Engineer: The target is the signal recognition particle from the Rhizobium/Agrobacterium group.

Its sequence is: MKPTLILAPLLMFATAVYAAPDKVSGQIAVQLGTVLAAEDFCGLTYDHKMIEAYIEKNVPADDMGFPSFLELMTSGRKAKQKRMTPSAKAAHCAQISRVAKANGFIR

The starting minibinder is: QPHKLIELTPEELAELVREILKEIMKARGDDEIQEYAIYEALEIAFLNGVAVTDESIDYVIDKFLNN

Predicted starting complex, target first:
């Protein structure tokens, strides 16, 4: 008995569990992950609603691979930030601030 | 026209990541695998058209970070 019936068929759902983002969504995750990783690093405070709106606008709701890939990219950028010199950090944070402002994440 | 990603098994992705890691380590002068390089290798794979799935991410991370 498979009364959940959301399930016709279970094998298709099993394959969806291992989804990767499509190419466009994955490129969004790379870009957004870079900006998200830098929030604390650059002393910024993002508007959570604007982050949510950005994702809703640019990433299909059914892209099941996007959340995990975004987390991966964010973690990778945080690890890379640990290796920055002070001058590299200053240059990086200047650019992050410009991108965050352009997208409405900060004023 | 949807752009399809190349699907690899977790083991195949790990082999690709190993090759990319060699190039990163050579370019950076690293003698040991660094955490940042594993993430960078997965990003490079994706940018070159390889599908990076949750299962493959977990497998690669376990293989190269937690061994």
């Amino acid at each position: 008995m498979k009364p959940t019936l959301i399930l016709a068929p279970l094998l298709m759902f099993a394959t969806a569990v291992y989804a990767a983002p499509d190419k466009v969504s994955g490129q969004i995750a790379v870009q957004l992950g870079t900006v998200l990783a830098a929030e604390d690093f650059c002393g910024l405070t993002y508007d959570h609603k604007m982050i949510e709106a950005y994702i809703e606008k640019n990433v299909p709701a059914d892209d099941m691979g996007f959340p995990s890939f975004l987390e991966l990219m964010t973690s990778g950028r945080k690890a890379k930030q640990k290796r920055m010199t002070p001058s590299a950090k200053a240059a990086h944070c200047a650019q992050i601030s410009r991108v965050a402002k352009a997208n409405g994440f900060i004023r | 026209q949807p752009h399809k990603l190349i699907e690899l098994t977790p083991e195949e992705l790990a082999e690709l990541v190993r090759e990319i890691l060699k190039e990163i380590m050579k370019a950076r002068g690293d003698d040991e695998i660094q955490e940042y390089a594993i993430y960078e290798a997965l990003e490079i794979a994706f940018l070159n058209g390889v599908a990076v799935t949750d299962e493959s991410i977990d497998y690669v991370i376990d293989k190269f970070l937690n061994n």

Analyst: All structures and binding outcomes here are computational estimates, and none has been measured.

Engineer: What does E35R do in the binder's second helix?

Analyst: Predicted binding is reduced. E35 has no steady target contact, yet with arginine the binder cannot be placed reliably. The charge reversal may matter, but the contacts don't explain the loss.

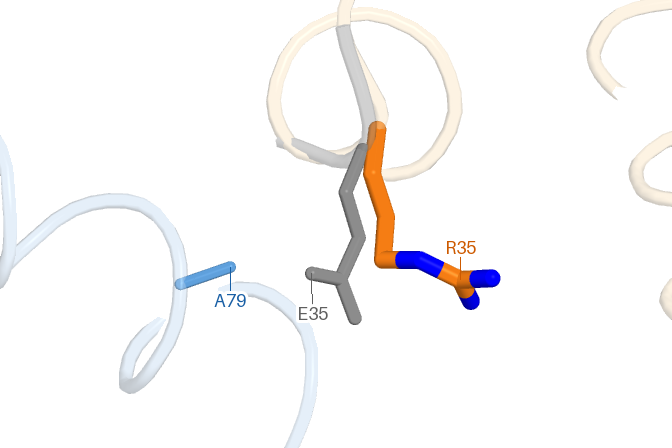
E35R is shown near target A79, with the old side chain gray, the new one orange and the target blue. These views use one predicted model apiece and draw its polar contacts as dashes; the text goes by what most predictions agree on, which may be fewer bonds.

Engineer: And D54Q, in the third helix?

Analyst: It is predicted to be tolerated, without a gain, so the parent stays. Glutamine keeps aspartate's hydrogen bond to target S68, suggesting that the bond needs no charge. Elsewhere, binder L5 loses contact with target D22.

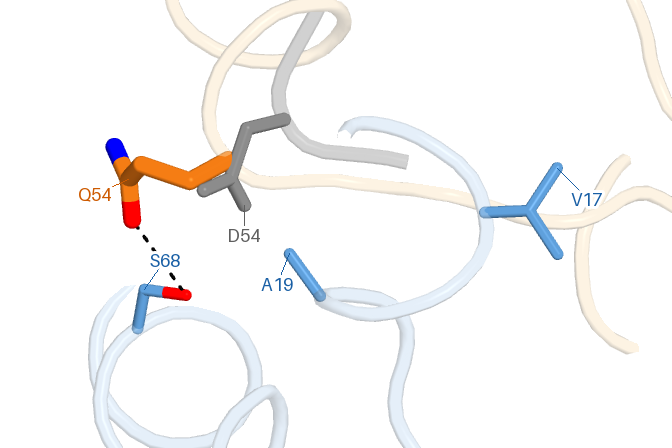
D54Q is shown with target V17, A19 and S68.

Engineer: What about Q34I, in the loop before the second helix?

Analyst: The calculation disfavors it. Q34 only grazes target R83, and the candidate has no dependable bound arrangement. So small a contact hardly accounts for the result.

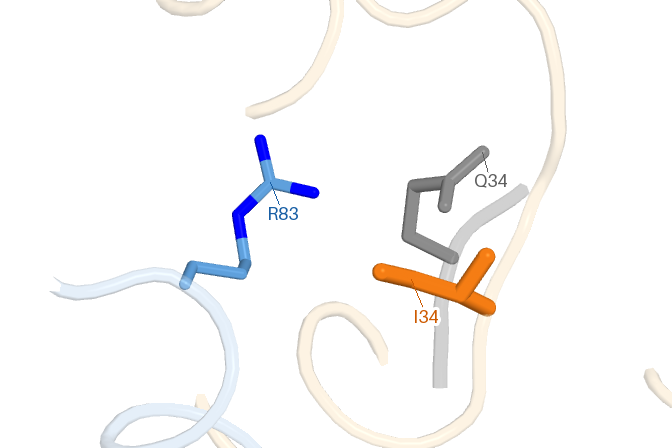
Q34I is overlaid on the parent's pose near target R83.

Engineer: Suppose E40S and F46V come together in the second helix.

Analyst: The modelled interaction gets weaker, and the placement becomes uncertain. E40 just brushes target K80, whereas F46 lies against target K23, G26, Q27 and F69. Losing the ring is the likelier cause, though the pair doesn't isolate it.

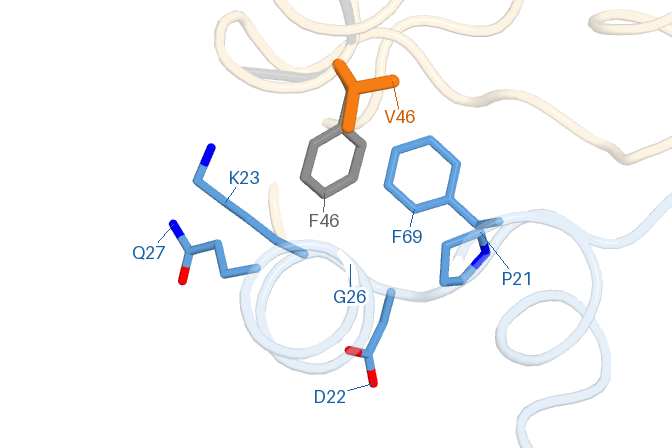
F46V is overlaid on the parent's pose beside target K23, G26, Q27 and F69.

Engineer: And F46T alone?

Analyst: That candidate is less likely to bind, by the model, and finds no convincing fit. Threonine, like valine, is short and branched, so probably neither can cover the surface that phenylalanine spans.

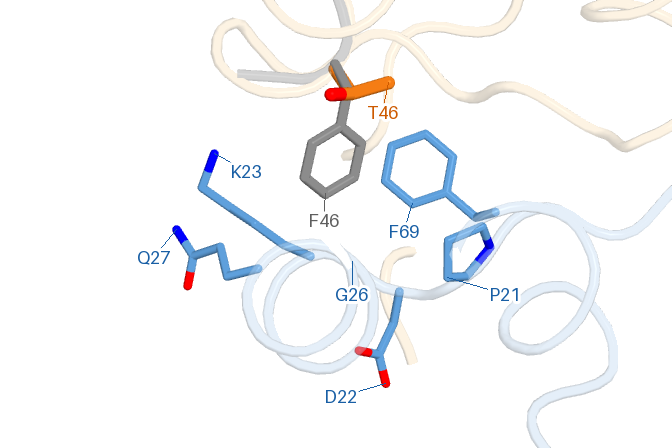
F46T is superimposed on the parent's pose with target K23, G26, Q27 and F69.

Engineer: How about R28D in the first helix with Y36I in the second?

Analyst: The pair is predicted to be damaging. R28 sits near the like-charged target K80, so aspartate might seem helpful, while Y36 rests on target A79 and R83. The new contacts are uncertain, and neither mutation can be blamed alone.

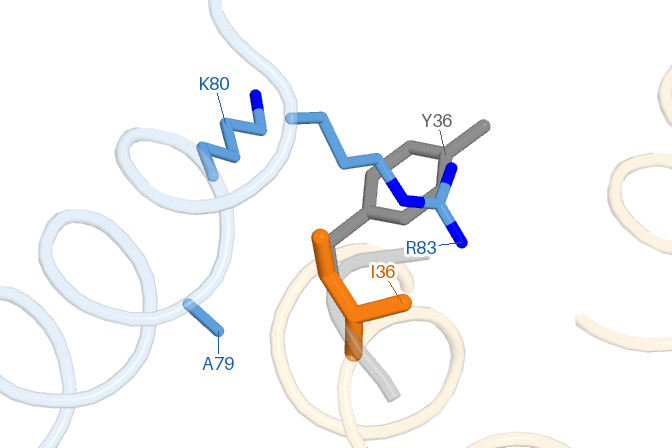
Y36I is shown with target A79, K80 and R83.

Engineer: What happens with L5I and Y39A?

Analyst: Predicted binding falls, with no trustworthy placement. L5, in the binder's opening loop, touches target D22. Y39, in the second helix, covers target L72, S75, G76 and A79. Alanine plausibly leaves that stretch bare, although L5I may contribute.

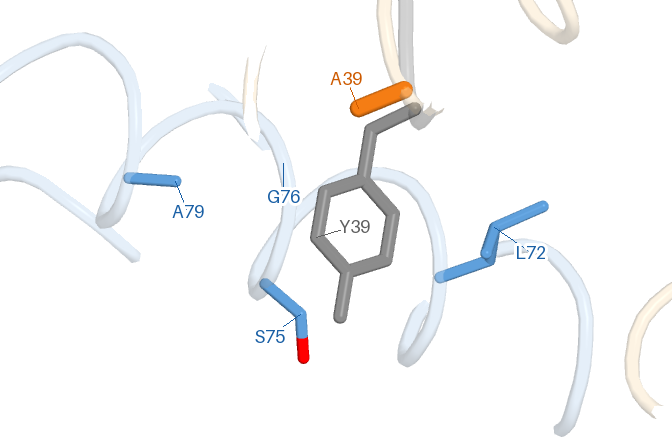
Y39A is overlaid on the parent's pose against target L72, S75, G76 and A79.

Engineer: And Q1D at the binder's tip, with I61L in the third helix?

Analyst: Predicted binding is improved, and both mutations enter the parent. Position 1 has no steady target contact before or after. I61 has none either, but leucine just reaches target L72. That may help the hydrophobic fit, though it is thin evidence for crediting either mutation.

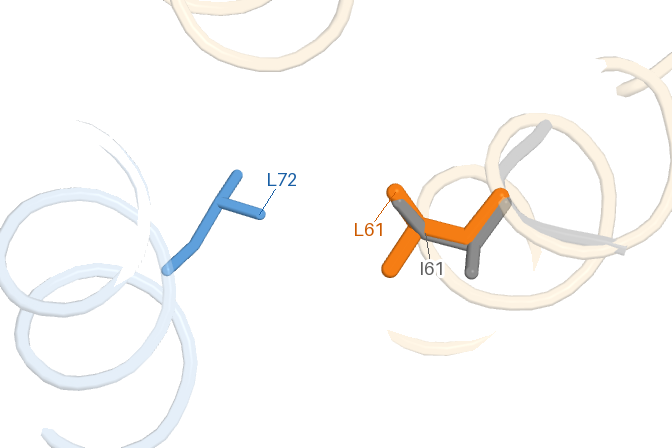
I61L is shown beside target L72.

Engineer: What does T53L do, in the loop before the third helix?

Analyst: The modelled interaction gets much weaker. T53 nestles against target Y18 and A19, and with leucine no reliable complex emerges. The loop may need threonine's compact shape or its hydroxyl.

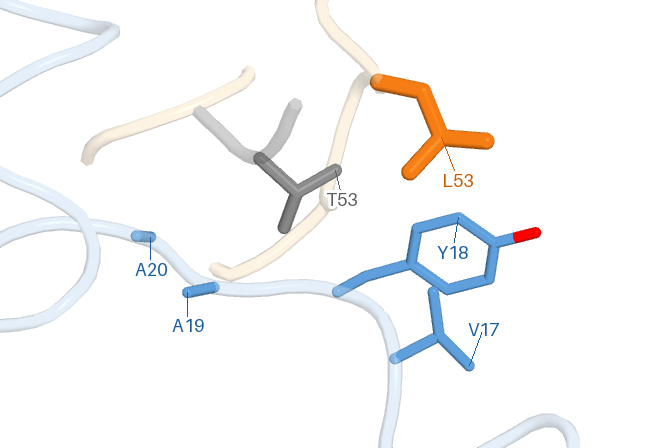
T53L is overlaid on the parent's pose near target V17, Y18, A19 and A20.

Engineer: How do L47P and D54E fare?

Analyst: They are strongly disfavored by the calculation, leaving the placement unresolved. In this parent, D54 hydrogen-bonds to target S68 and, backbone to backbone, to A19. L47 has no steady target contact, but proline could disrupt the second helix, where it sits. The two effects can't be separated.

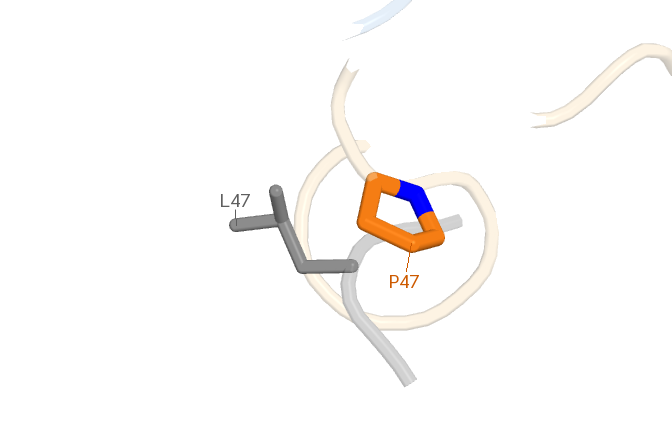
L47P is overlaid on the parent's pose, with no target residue near enough to draw.

Engineer: And T53V with L61Y?

Analyst: By the model, this candidate is far less likely to bind, and its contacts are unclear. Valine removes the hydroxyl from a residue touching target Y18 and A19, while tyrosine adds bulk near target L72. A need for that hydroxyl would also fit T53L, but L61Y could be responsible here.

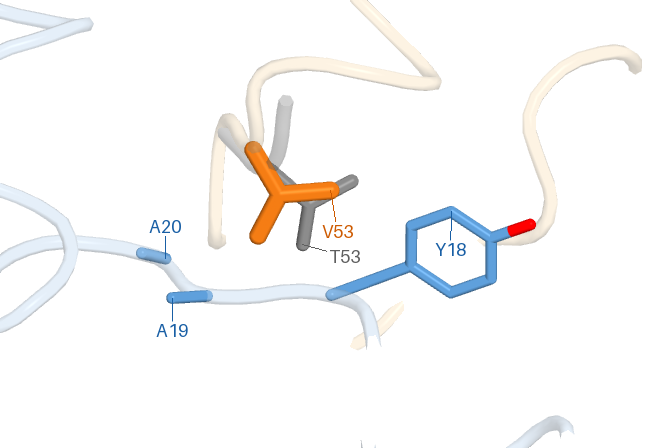
T53V is superimposed on the parent's pose with target Y18, A19 and A20.

Engineer: What about H3R, in the opening loop?

Analyst: Predicted binding is essentially unchanged, and the parent keeps histidine. H3 skims target K23, and arginine skims V24 as well. Such glancing contacts appear to count for little.

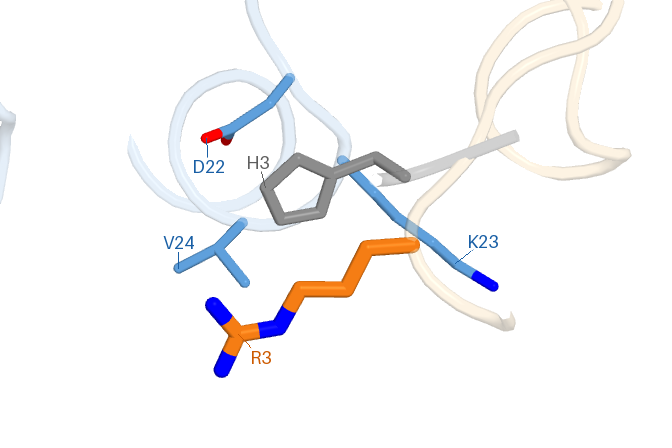
H3R is shown near target D22, K23 and V24.

Engineer: And V52I, in the loop before the third helix?

Analyst: The calculation favors it, so it joins the parent. Both side chains rest against target F69. Isoleucine's extra carbon probably fills the space beside that ring more snugly.

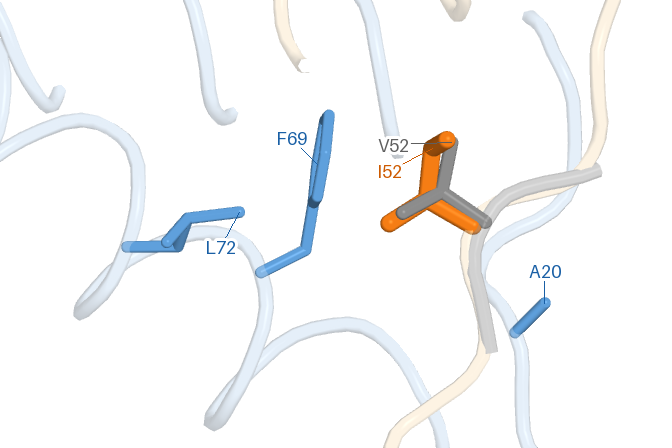
V52I is shown with target A20, F69 and L72.

Engineer: What does L42W do in the second helix?

Analyst: It is predicted to be severely damaging. L42 meets target L72, and with tryptophan the binder has no credible position. The large, rigid ring system may not fit where leucine does.

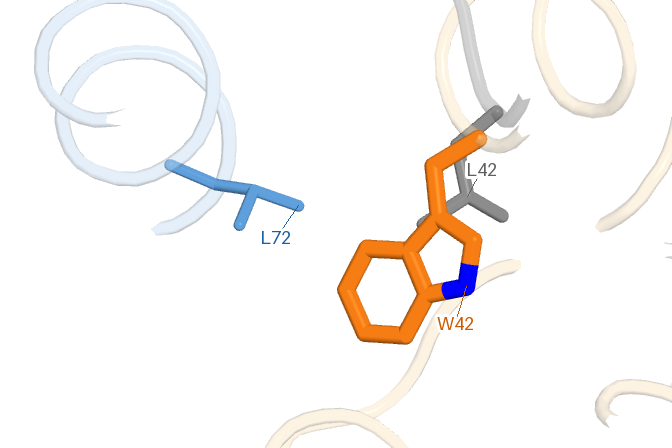
L42W is shown beside target L72.

Engineer: How about Y36Q with I57R?

Analyst: Predicted binding drops sharply, and the bound arrangement is uncertain. Y36 lies along target A79, K80 and R83, while I57, in the third helix, contacts target L72. A long, charged side chain against that leucine looks costly, though this pair alone can't establish it.

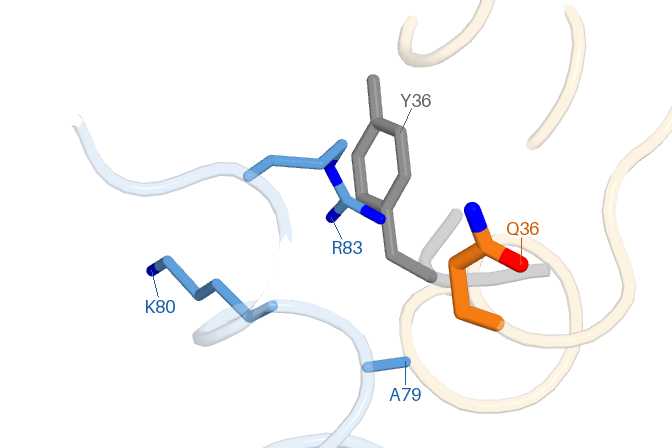
Y36Q is shown with target A79, K80 and R83.

Engineer: And E43S, in the second helix?

Analyst: The modelled interaction becomes far weaker, with no settled fit. E43 presses against target V30 and M73 and forms a salt bridge with R77. Serine is short and uncharged, so it presumably fills neither role.

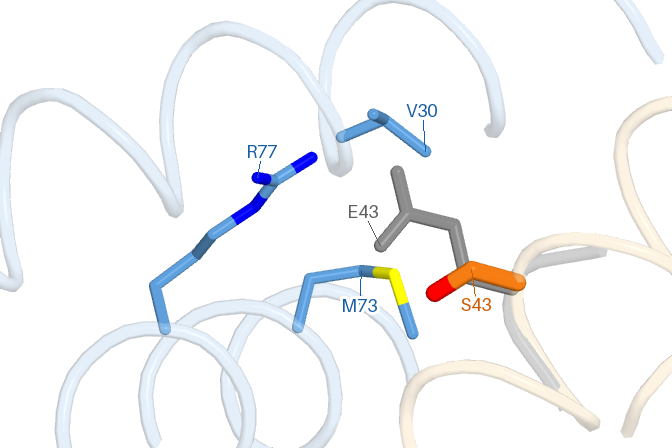
E43S is overlaid on the parent's pose among target V30, M73 and R77.

Engineer: What comes of D30E, in the loop after the first helix, with I57A?

Analyst: Predicted binding is greatly improved, and both are carried forward. D30 only grazes target R83 in the parent, whereas the longer glutamate forms a salt bridge. A57 still contacts target L72, and its smaller size may let the binder settle differently: binder T53 gains target A20, while binder Y39 loses target A79. Either mutation, or both, could drive the gain.

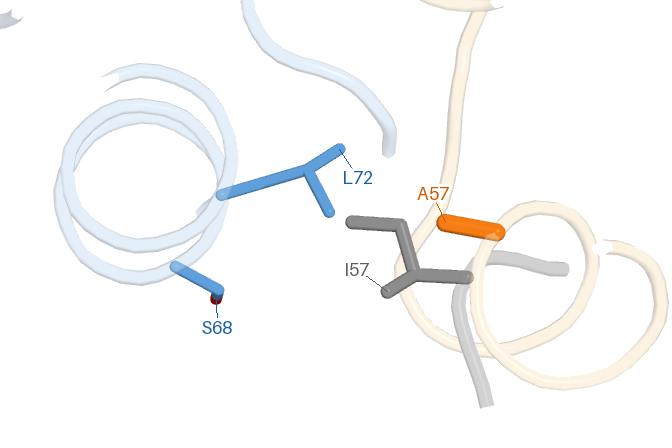
I57A is shown with target S68 and L72.

Engineer: What does D54Q do on this parent?

Analyst: Here it is predicted to be advantageous, and it is kept. The hydrogen bond to target S68 gives way to packing against V17 and S68, plus a backbone hydrogen bond with V17. Binder E35 also gains contact with target A79. Since D54Q is neutral in the starting design, its value seems to depend on the intervening mutations.

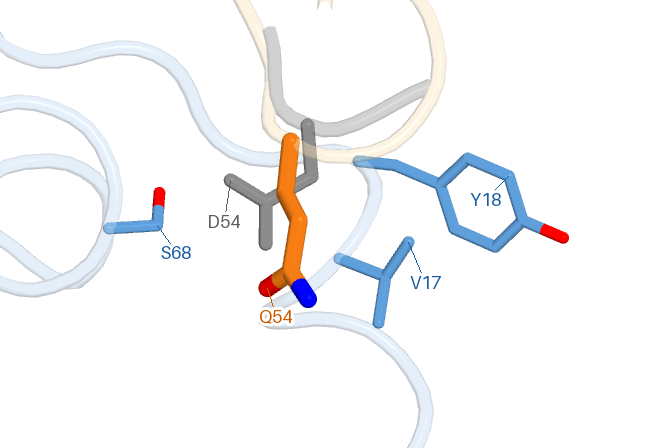
D54Q is shown with target V17, Y18 and S68.

Engineer: And Y36Q by itself?

Analyst: The modelled interaction stays about the same, so the parent keeps tyrosine. Glutamine preserves the contacts with target A79, K80 and R83. Binder E35 gains a salt bridge to target K82, and binder Y39 regains target A79. Meanwhile, target K80 loses both its salt bridge with binder E40 and its like-charged neighbor, binder R28. This tolerance points to I57R as the problem in the earlier pair, although the parents differ.

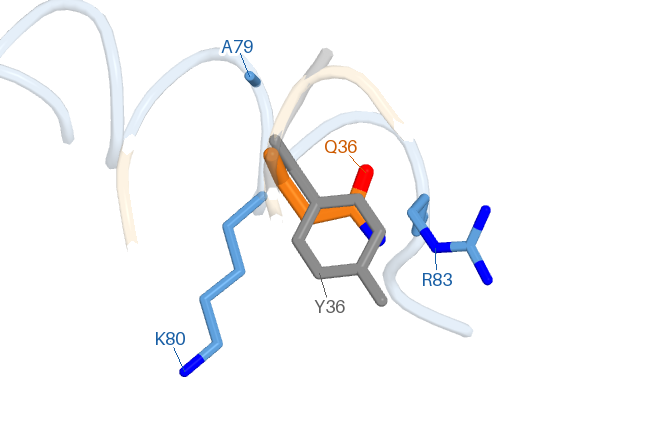
Y36Q is shown beside target A79, K80 and R83.

Engineer: Which design comes out best overall?

Analyst: The one carrying Q1D, D30E, V52I, D54Q, I57A and I61L. By the model, it is far more likely to bind than the start, and its interface is predicted with confidence.

Its sequence is: DPHKLIELTPEELAELVREILKEIMKARGEDEIQEYAIYEALEIAFLNGVAITQESADYVLDKFLNN

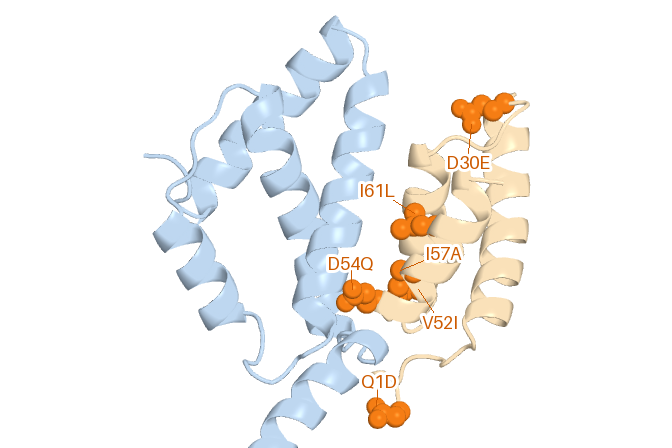
The final complex shows the target in pale blue and the binder in pale orange, with side chains that differ from the start as orange spheres.

Engineer: What does this target want from a binder?

Analyst: The predictions favor a closely fitted hydrophobic center around target F69 and L72. On the binder, that means an aromatic ring at 46, leucine at 42 and isoleucine at 52. Tyrosine at 39 and alanine at 57 also look suitable, though that evidence comes from paired mutations.

Around this center, they favor binder glutamates that reach the target's positive charges, most clearly E43 to R77, with E30 to R83 less firmly established. Along target V17 to A20, they prefer binder T53 and, in the final setting, Q54. Binder position 36 accepts tyrosine or glutamine.

They disfavor short side chains at binder positions 43 and 46, tryptophan at 42 and leucine at 53, and probably arginine at 57 or proline in the second helix. Q34I and E35R are disfavored too, so a position with little target contact is not necessarily free to change.